# Side-chain requirements of a minibinder against UPF0250 protein ADG881_135

A binder for this site must cover exposed hydrophobic side chains while accommodating the charged and polar groups beside them. On the target, UPF0250 protein ADG881_135 from Alcanivoracaceae, the strands present methionine, phenylalanine, isoleucine and leucine among several lysines, next to a serine-rich loop. All structures and binding outcomes described here are computed, and none comes from measurement.

Target sequence: MAIQEHLWEFPHDMQLKVMGAVDAPLEDALIEILTTHLDDFDADKHLSSKPSSKGTFISFTAQVTMRNREQVEAIYKALNDSPHVKITL

Starting binder sequence: SRARRRIRRAARRLRRAADPDNDEHWLLNQMVRTLAESLLPVAGSEELVERFERLAERLTRIFRAGEPHDYRPERREGLRLNAAIMAEEASQ

A model of the two together, with the target as the first chain:
Amino acid sequence: MAIQEHLWEFPHDMQLKVMGAVDAPLEDALIEILTTHLDDFDADKHLSSKPSSKGTFISFTAQVTMRNREQVEAIYKALNDSPHVKITL
Amino acid sequence: SRARRRIRRAARRLRRAADPDNDEHWLLNQMVRTLAESLLPVAGSEELVERFERLAERLTRIFRAGEPHDYRPERREGLRLNAAIMAEEASQ
């Protein structure tokens, strides 16, 4: 395995997709994680969602601006550690 | 390009195999659709395209079988594939 080098230029605008069960407090968990690590995240403006056809899952799309690699890593770690998150992309 | 047609074909086959009344199918289809969109700009990587195809084709077979299935291994592969796509995109 070669050592990977990421050469992202910051600030880096991206869409973050997070999916989980509708009956979990996923929205609140996601907003808490994003506002903890991002100064400019506004859920009213930057967060949208789409429920599954039968309504048991929900997909959130967050428009975020990453300011450095440490912020990216912290956000992905928090999402991966959350019991409410089934998929982060 | 041929790689982009392969990606779109595999994603389309999964979408068509999904049972509209099965929300687990919806979840995995959303995952594969997102991966396909992310893969298109780096479709020159044959390794990533083949890996995507294997995942999508495996899910298609599982959907068609119609049995309950634990998708944790497929979700984990999806996450690993997403990380590989992001790394490839960053390297140009």

The 92-residue minibinder meets the target through helices 2 and 4. Each candidate carries one binder mutation and is compared with its parent, the best design up to that point.

## 1. p.Leu27Lys

The candidate carrying p.Leu27Lys ranks far lower than the starting design, which remains the parent. Binder Leu27, in helix 2, rests against target Met19, Phe57 and Ile87, whereas the lysine variant cannot be placed reliably on the target. The likely cause is the cost of burying a charge in this hydrophobic patch.

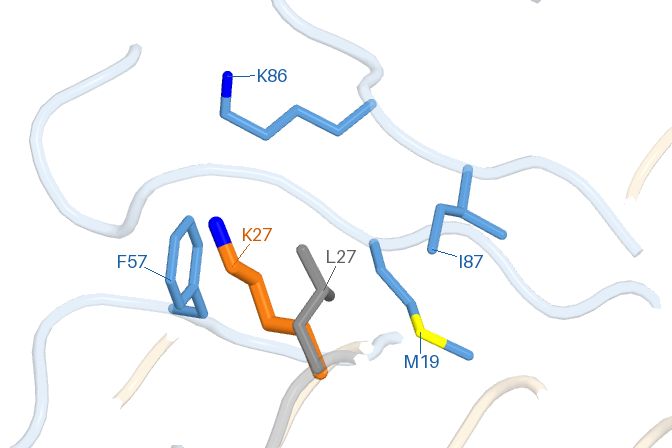
The p.Leu27Lys variant is laid onto the parent's pose, with the old side chain gray, the new one orange, and target Met19, Phe57, Lys86 and Ile87 blue. Only one of the repeated predictions is pictured each time, with dashes for its possible hydrogen bonds; the text goes by what most predictions agree on, which may be fewer bonds.

## 2. p.Glu46Arg

With p.Glu46Arg, predicted binding is improved, and this candidate becomes the parent. Neither glutamate nor arginine at this helix 3 position makes a lasting contact with the target, so the contacts do not explain why reversing the charge helps.

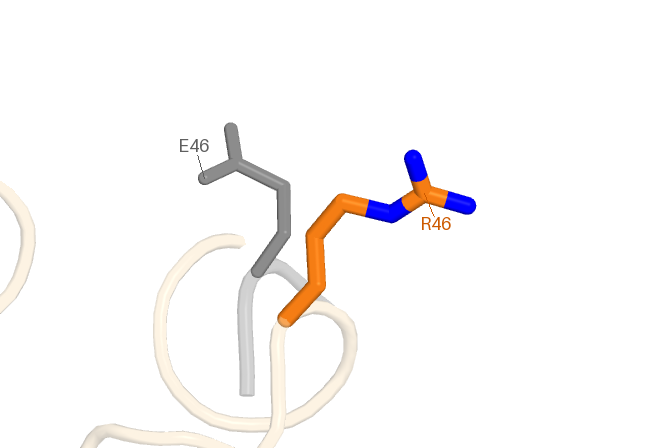
The site of p.Glu46Arg is shown, with no target residue near enough to draw.

## 3. p.Leu35His

The mutation p.Leu35His leaves predicted binding essentially unchanged and is not kept. Leucine in helix 2 lies against target Leu89, which histidine only grazes. This hydrophobic contact therefore seems to contribute little.

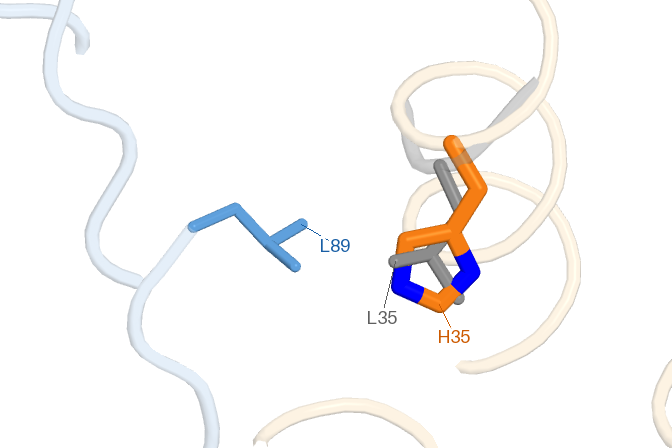
The mutation p.Leu35His appears beside target Leu89.

## 4. p.Thr34Gln

Introducing p.Thr34Gln is expected to hurt binding, so the parent stands. Both side chains reach from helix 2 to target Lys17 and Leu89, and no lost partner accounts for the decline. Compact threonine, with its methyl group, may suit this surface better than a longer, more flexible amide.

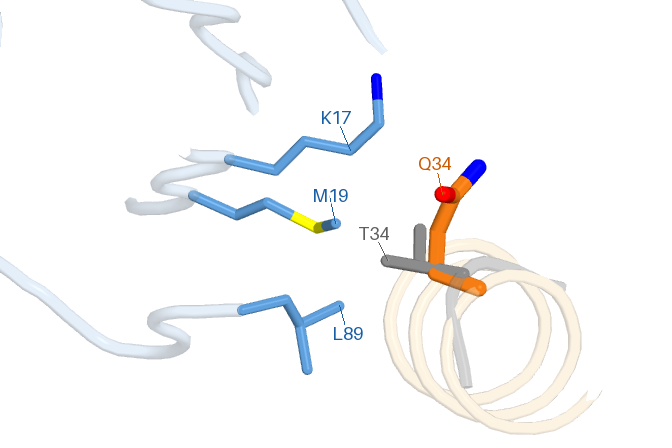
Target Lys17, Met19 and Leu89 are drawn around p.Thr34Gln.

## 5. p.Asp23Met

The p.Asp23Met candidate is predicted to bind far more weakly and is discarded. Binder Asp23, in helix 2, hydrogen-bonds to target Ser52 and Thr56 and to the backbone of Lys54, Gly55 and Thr56. Methionine cannot reproduce this network. The pose shifts, placing it against target Trp8 and His12, with a backbone hydrogen bond to His6.

Binder Leu27, Met31 and Leu35 also lose their respective contacts with target Phe57, Ile87 and Leu89. This suggests that the aspartate holds the helix in register.

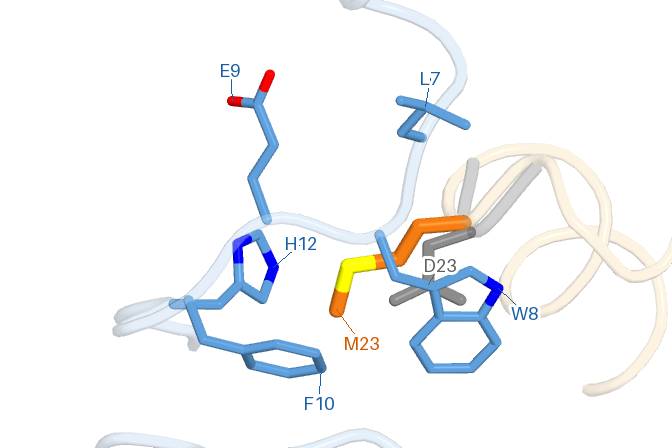
For p.Asp23Met, the parent is laid onto the new pose beside target Leu7, Trp8, Glu9, Phe10 and His12.

## 6. p.Leu28Met

The p.Leu28Met candidate is predicted to bind more tightly and becomes the parent, retaining Arg46. Leucine at this helix 2 position has no persistent target partner, while methionine just brushes target Ile87. Its flexible chain may settle better at the edge of the hydrophobic patch, although so faint a contact is an uncertain explanation.

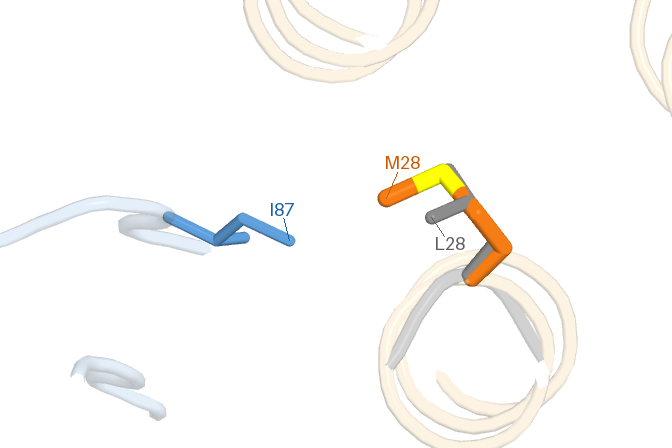
The mutation p.Leu28Met is shown with target Ile87.

## 7. p.Ala90Asn

Predicted binding is greatly reduced by p.Ala90Asn, and alanine is retained. Both residues, in helix 4, touch target Trp8, but the candidate loses the contact between binder Leu35 and target Leu89. A methyl group probably fits closely against the indole ring, where a larger, polar amide is harder to accommodate.

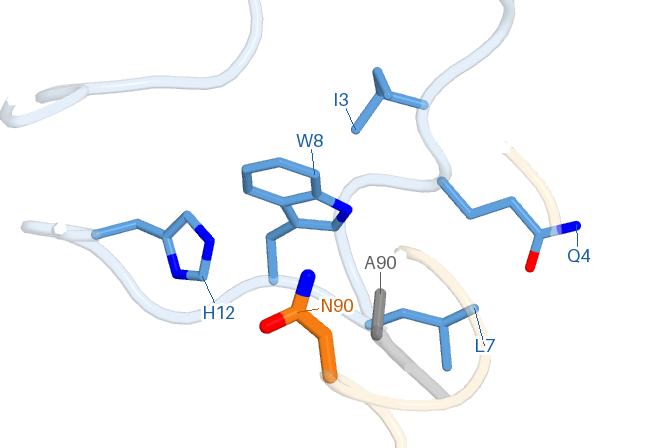
Target Ile3, Gln4, Leu7, Trp8 and His12 surround p.Ala90Asn.

## 8. p.Asn82Trp

With p.Asn82Trp, the candidate ranks far lower and is set aside. Asparagine in helix 4 contacts target Leu89, and tryptophan additionally reaches Ile3, Met14 and Tyr76. However, binder Leu79 separates from target Ile87 and Thr88, and binder Leu35 from target Leu89. The bulky ring appears to gain its partners by disturbing the surrounding fit.

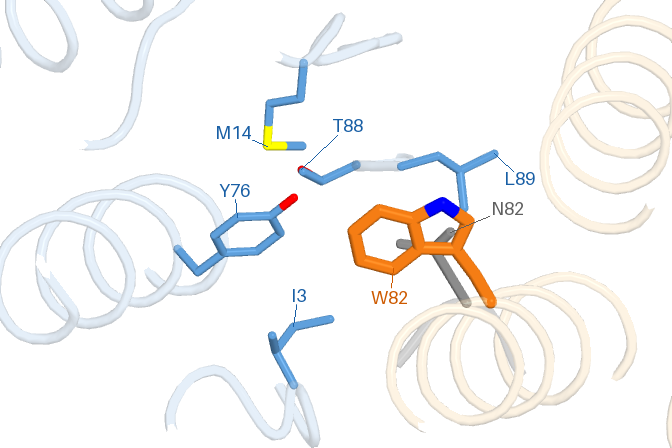
The mutation p.Asn82Trp is drawn among target Ile3, Met14, Tyr76, Thr88 and Leu89.

## 9. p.Arg75Ile

The mutation p.Arg75Ile is expected to help binding and joins Arg46 and Met28 in the parent. Arginine in helix 4 lies against target Lys86 and Ile87, bringing its positive charge close to that of the lysine. Isoleucine keeps the Ile87 contact and plausibly relieves the repulsion. The gain comes even though binder Leu35 loses target Leu89 and binder Leu79 loses target Thr88, so those losses alone are unlikely to explain candidates 7 and 8.

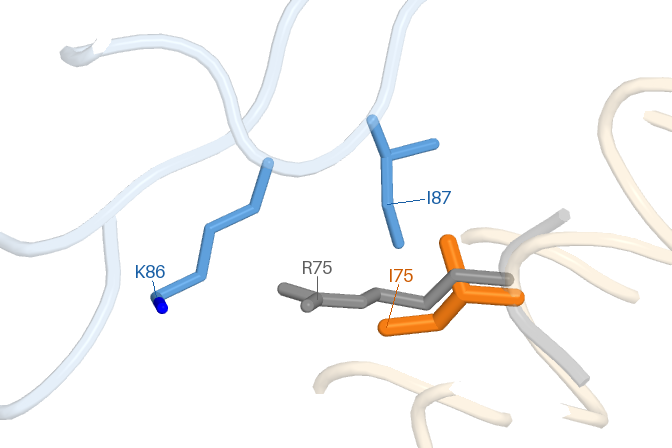
Target Lys86 and Ile87 are shown beside p.Arg75Ile.

## 10. p.Asn82His

The p.Asn82His candidate ranks about level with the parent, which is retained. Like asparagine, histidine rests on target Leu89. It is polar and smaller than tryptophan, which may explain why this ring is tolerated.

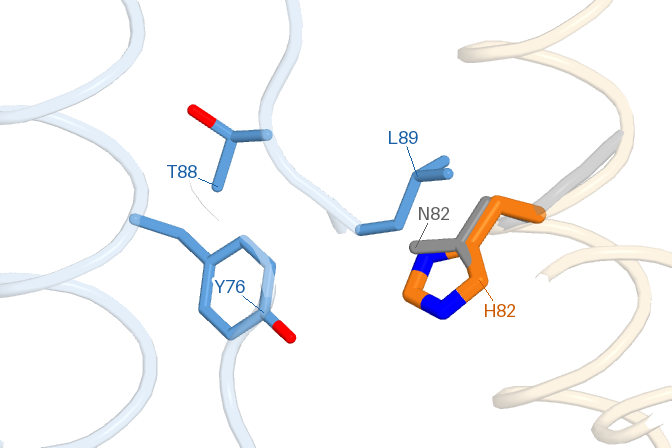
The mutation p.Asn82His appears with target Tyr76, Thr88 and Leu89.

## 11. p.Glu89Tyr

Predicted binding is about the same after p.Glu89Tyr, which is not carried forward. Glutamate in helix 4 only skims target Trp8. Tyrosine instead leans on target His12, and binder Trp26 gains a contact with target Ser59, but the added packing brings no evident advantage.

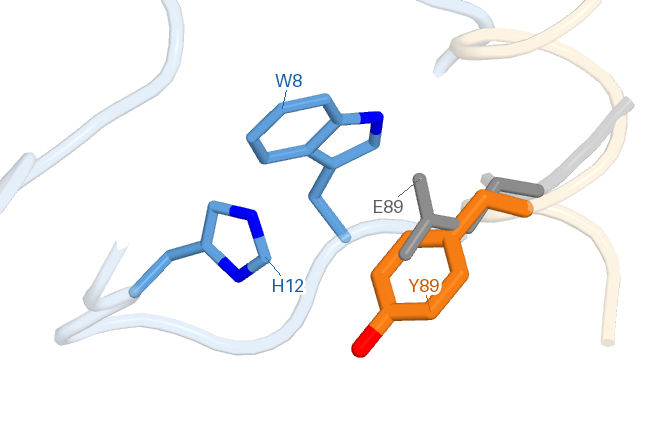
Target Trp8 and His12 are drawn near p.Glu89Tyr.

## 12. p.Trp26Asp

The candidate with p.Trp26Asp is predicted to bind more weakly, so tryptophan stays. From helix 2, its indole covers target Lys50, Pro51, Ser52 and Phe57. Aspartate keeps only Ser52 from this group and adds hydrogen bonds to the side chain and backbone of target Ser53. These bonds, formed in competition with water, apparently cannot replace the broad aromatic surface.

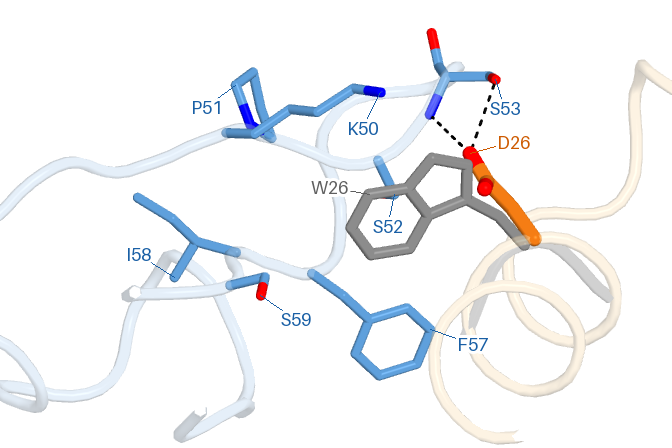
The mutation p.Trp26Asp is shown against target Lys50, Pro51, Ser52, Ser53, Phe57, Ile58 and Ser59.

## 13. p.Gln92Phe

Introducing p.Gln92Phe makes no clear difference to predicted binding, and the parent is kept. The binder's terminal glutamine has no stable target partner, and phenylalanine scarcely reaches target Leu7. Elsewhere, binder Asp21 gains packing against target Lys54. A ring at the chain end may be too mobile to bury much surface.

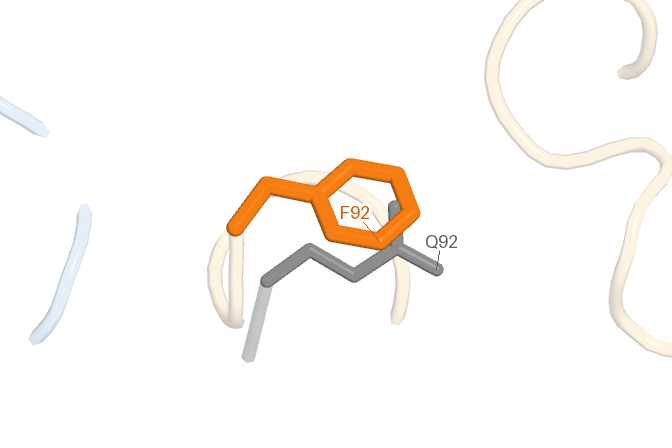
The site of p.Gln92Phe is shown, with no target residue within drawing distance.

## 14. p.Asp23Gln

With p.Asp23Gln, predicted binding is sharply reduced, and aspartate is retained. Glutamine stays at the target loop, hydrogen-bonding to Ser52, Ser53 and the Lys54 backbone, but the bonds to Gly55 and Thr56 disappear. Binder Met86 also loses target Tyr76, while binder Ala87 gains target Gln4. Taken with the methionine result, this implies that the loop favors a short, charged carboxylate and that polarity alone is insufficient.

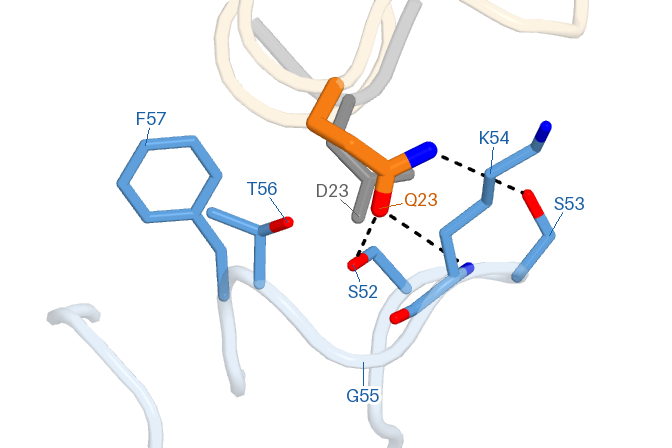
Target Ser52, Ser53, Lys54, Gly55, Thr56 and Phe57 frame p.Asp23Gln.

## 15. p.Asp21Glu

The p.Asp21Glu candidate ranks alongside the parent and does not replace it. Either acid in this binder loop forms a salt bridge with target Lys54. The flexibility of the loop and the lysine presumably absorbs the extra methylene group.

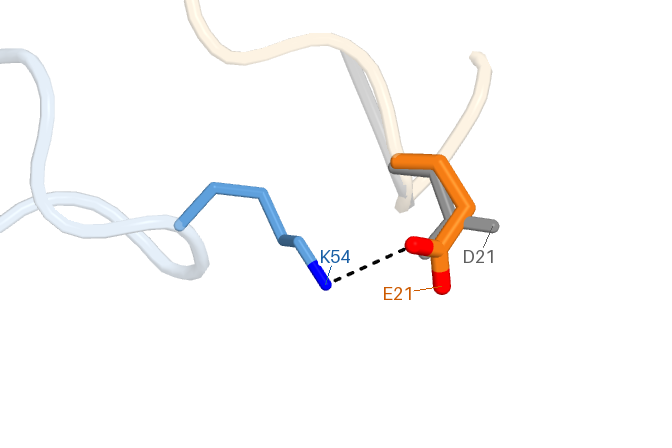
The mutation p.Asp21Glu is drawn with target Lys54.

## 16. p.Leu27Ile

The candidate bearing p.Leu27Ile ranks lower, leaving the parent in place. Isoleucine preserves the contacts with target Met19, Phe57 and Ile87 and adds Lys86. Binder Trp26 and Ile75 also gain target Ser59 and Lys86, respectively, so the contacts alone do not explain the decline. Shape may matter as well as hydrophobicity, since isoleucine branches closer to the helix backbone than leucine does.

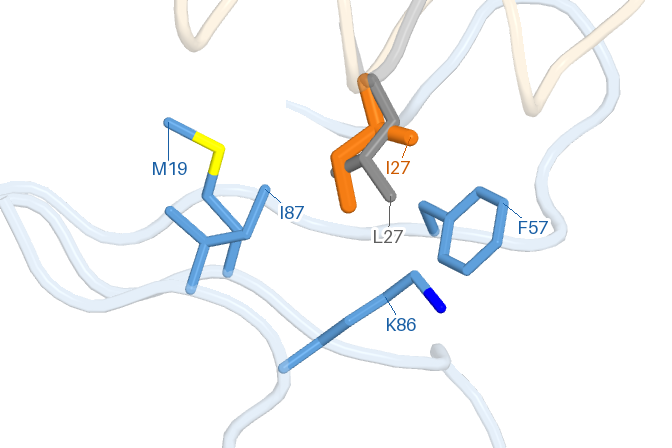
Target Met19, Phe57, Lys86 and Ile87 are shown around p.Leu27Ile.

## 17. p.Glu89Asn

The mutation p.Glu89Asn is expected neither to help nor to hurt appreciably, and it is not adopted. The shorter asparagine gives up glutamate's glancing contact with target Trp8. Together with the tyrosine result, this suggests that little depends on this side chain.

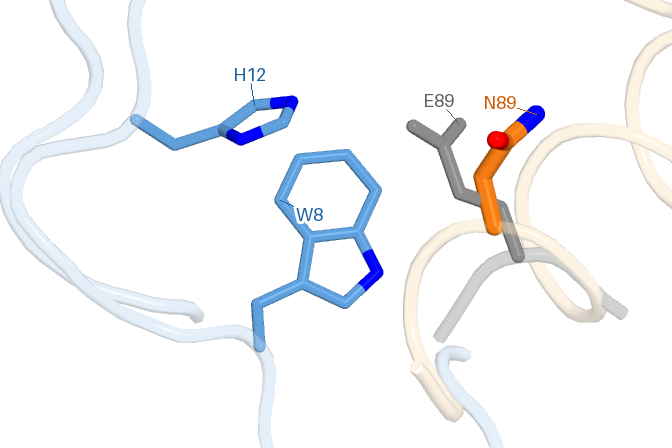
The mutation p.Glu89Asn appears near target Trp8 and His12.

## 18. p.Asn82Val

The p.Asn82Val candidate is predicted to bind much more weakly, and the parent stands. Valine touches target Leu89 just as asparagine does, so the contacts offer no explanation. With histidine tolerated and tryptophan disfavored, the position may need a polar side chain of moderate size without branching at the β-carbon.

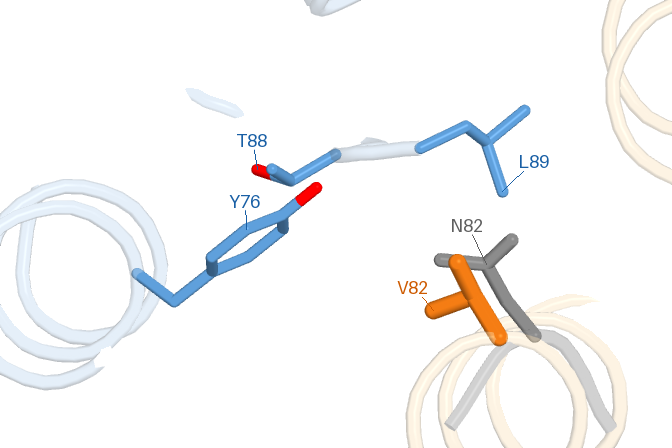
Target Tyr76, Thr88 and Leu89 are drawn beside p.Asn82Val.

## The resulting design and the preferences of the site

The best design overall is candidate 9, which combines p.Leu28Met, p.Glu46Arg and p.Arg75Ile. It ranks far higher than the starting design, and its interface is predicted with confidence.

Final binder sequence: SRARRRIRRAARRLRRAADPDNDEHWLMNQMVRTLAESLLPVAGSRELVERFERLAERLTRIFRAGEPHDYRPEIREGLRLNAAIMAEEASQ

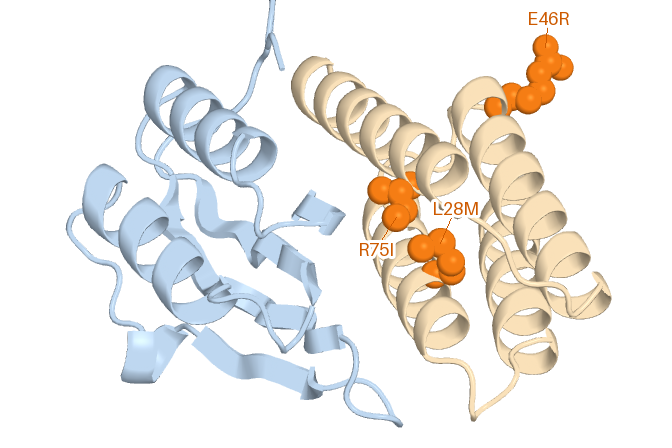
The final complex shows the target in pale blue and the binder in pale orange, with binder Met28, Arg46 and Ile75 as orange spheres.

The predictions favor a precise polar anchor beside closely fitted hydrophobic packing. In binder helix 2, this means aspartate at 23 for the target loop from Ser52 to Thr56, a broad aromatic face at 26, leucine at 27 against target Met19, Phe57 and Ile87, and compact threonine at 34. In helix 4, it means an uncharged, hydrophobic residue at 75 against target Ile87, asparagine or histidine at 82, and a small alanine at 90 against target Trp8. Binder Met28 and Arg46 are also favored, for less clear reasons, while positions 21, 35, 89 and 92 tolerate the substitutions tried.

The same predictions argue against replacing the anchoring carboxylate, burying a charge in the hydrophobic patch, or placing a positive side chain beside target Lys86. They also disfavor β-branched residues at binder positions 27 and 82, and a ring as bulky as tryptophan at 82, even when the change adds contacts.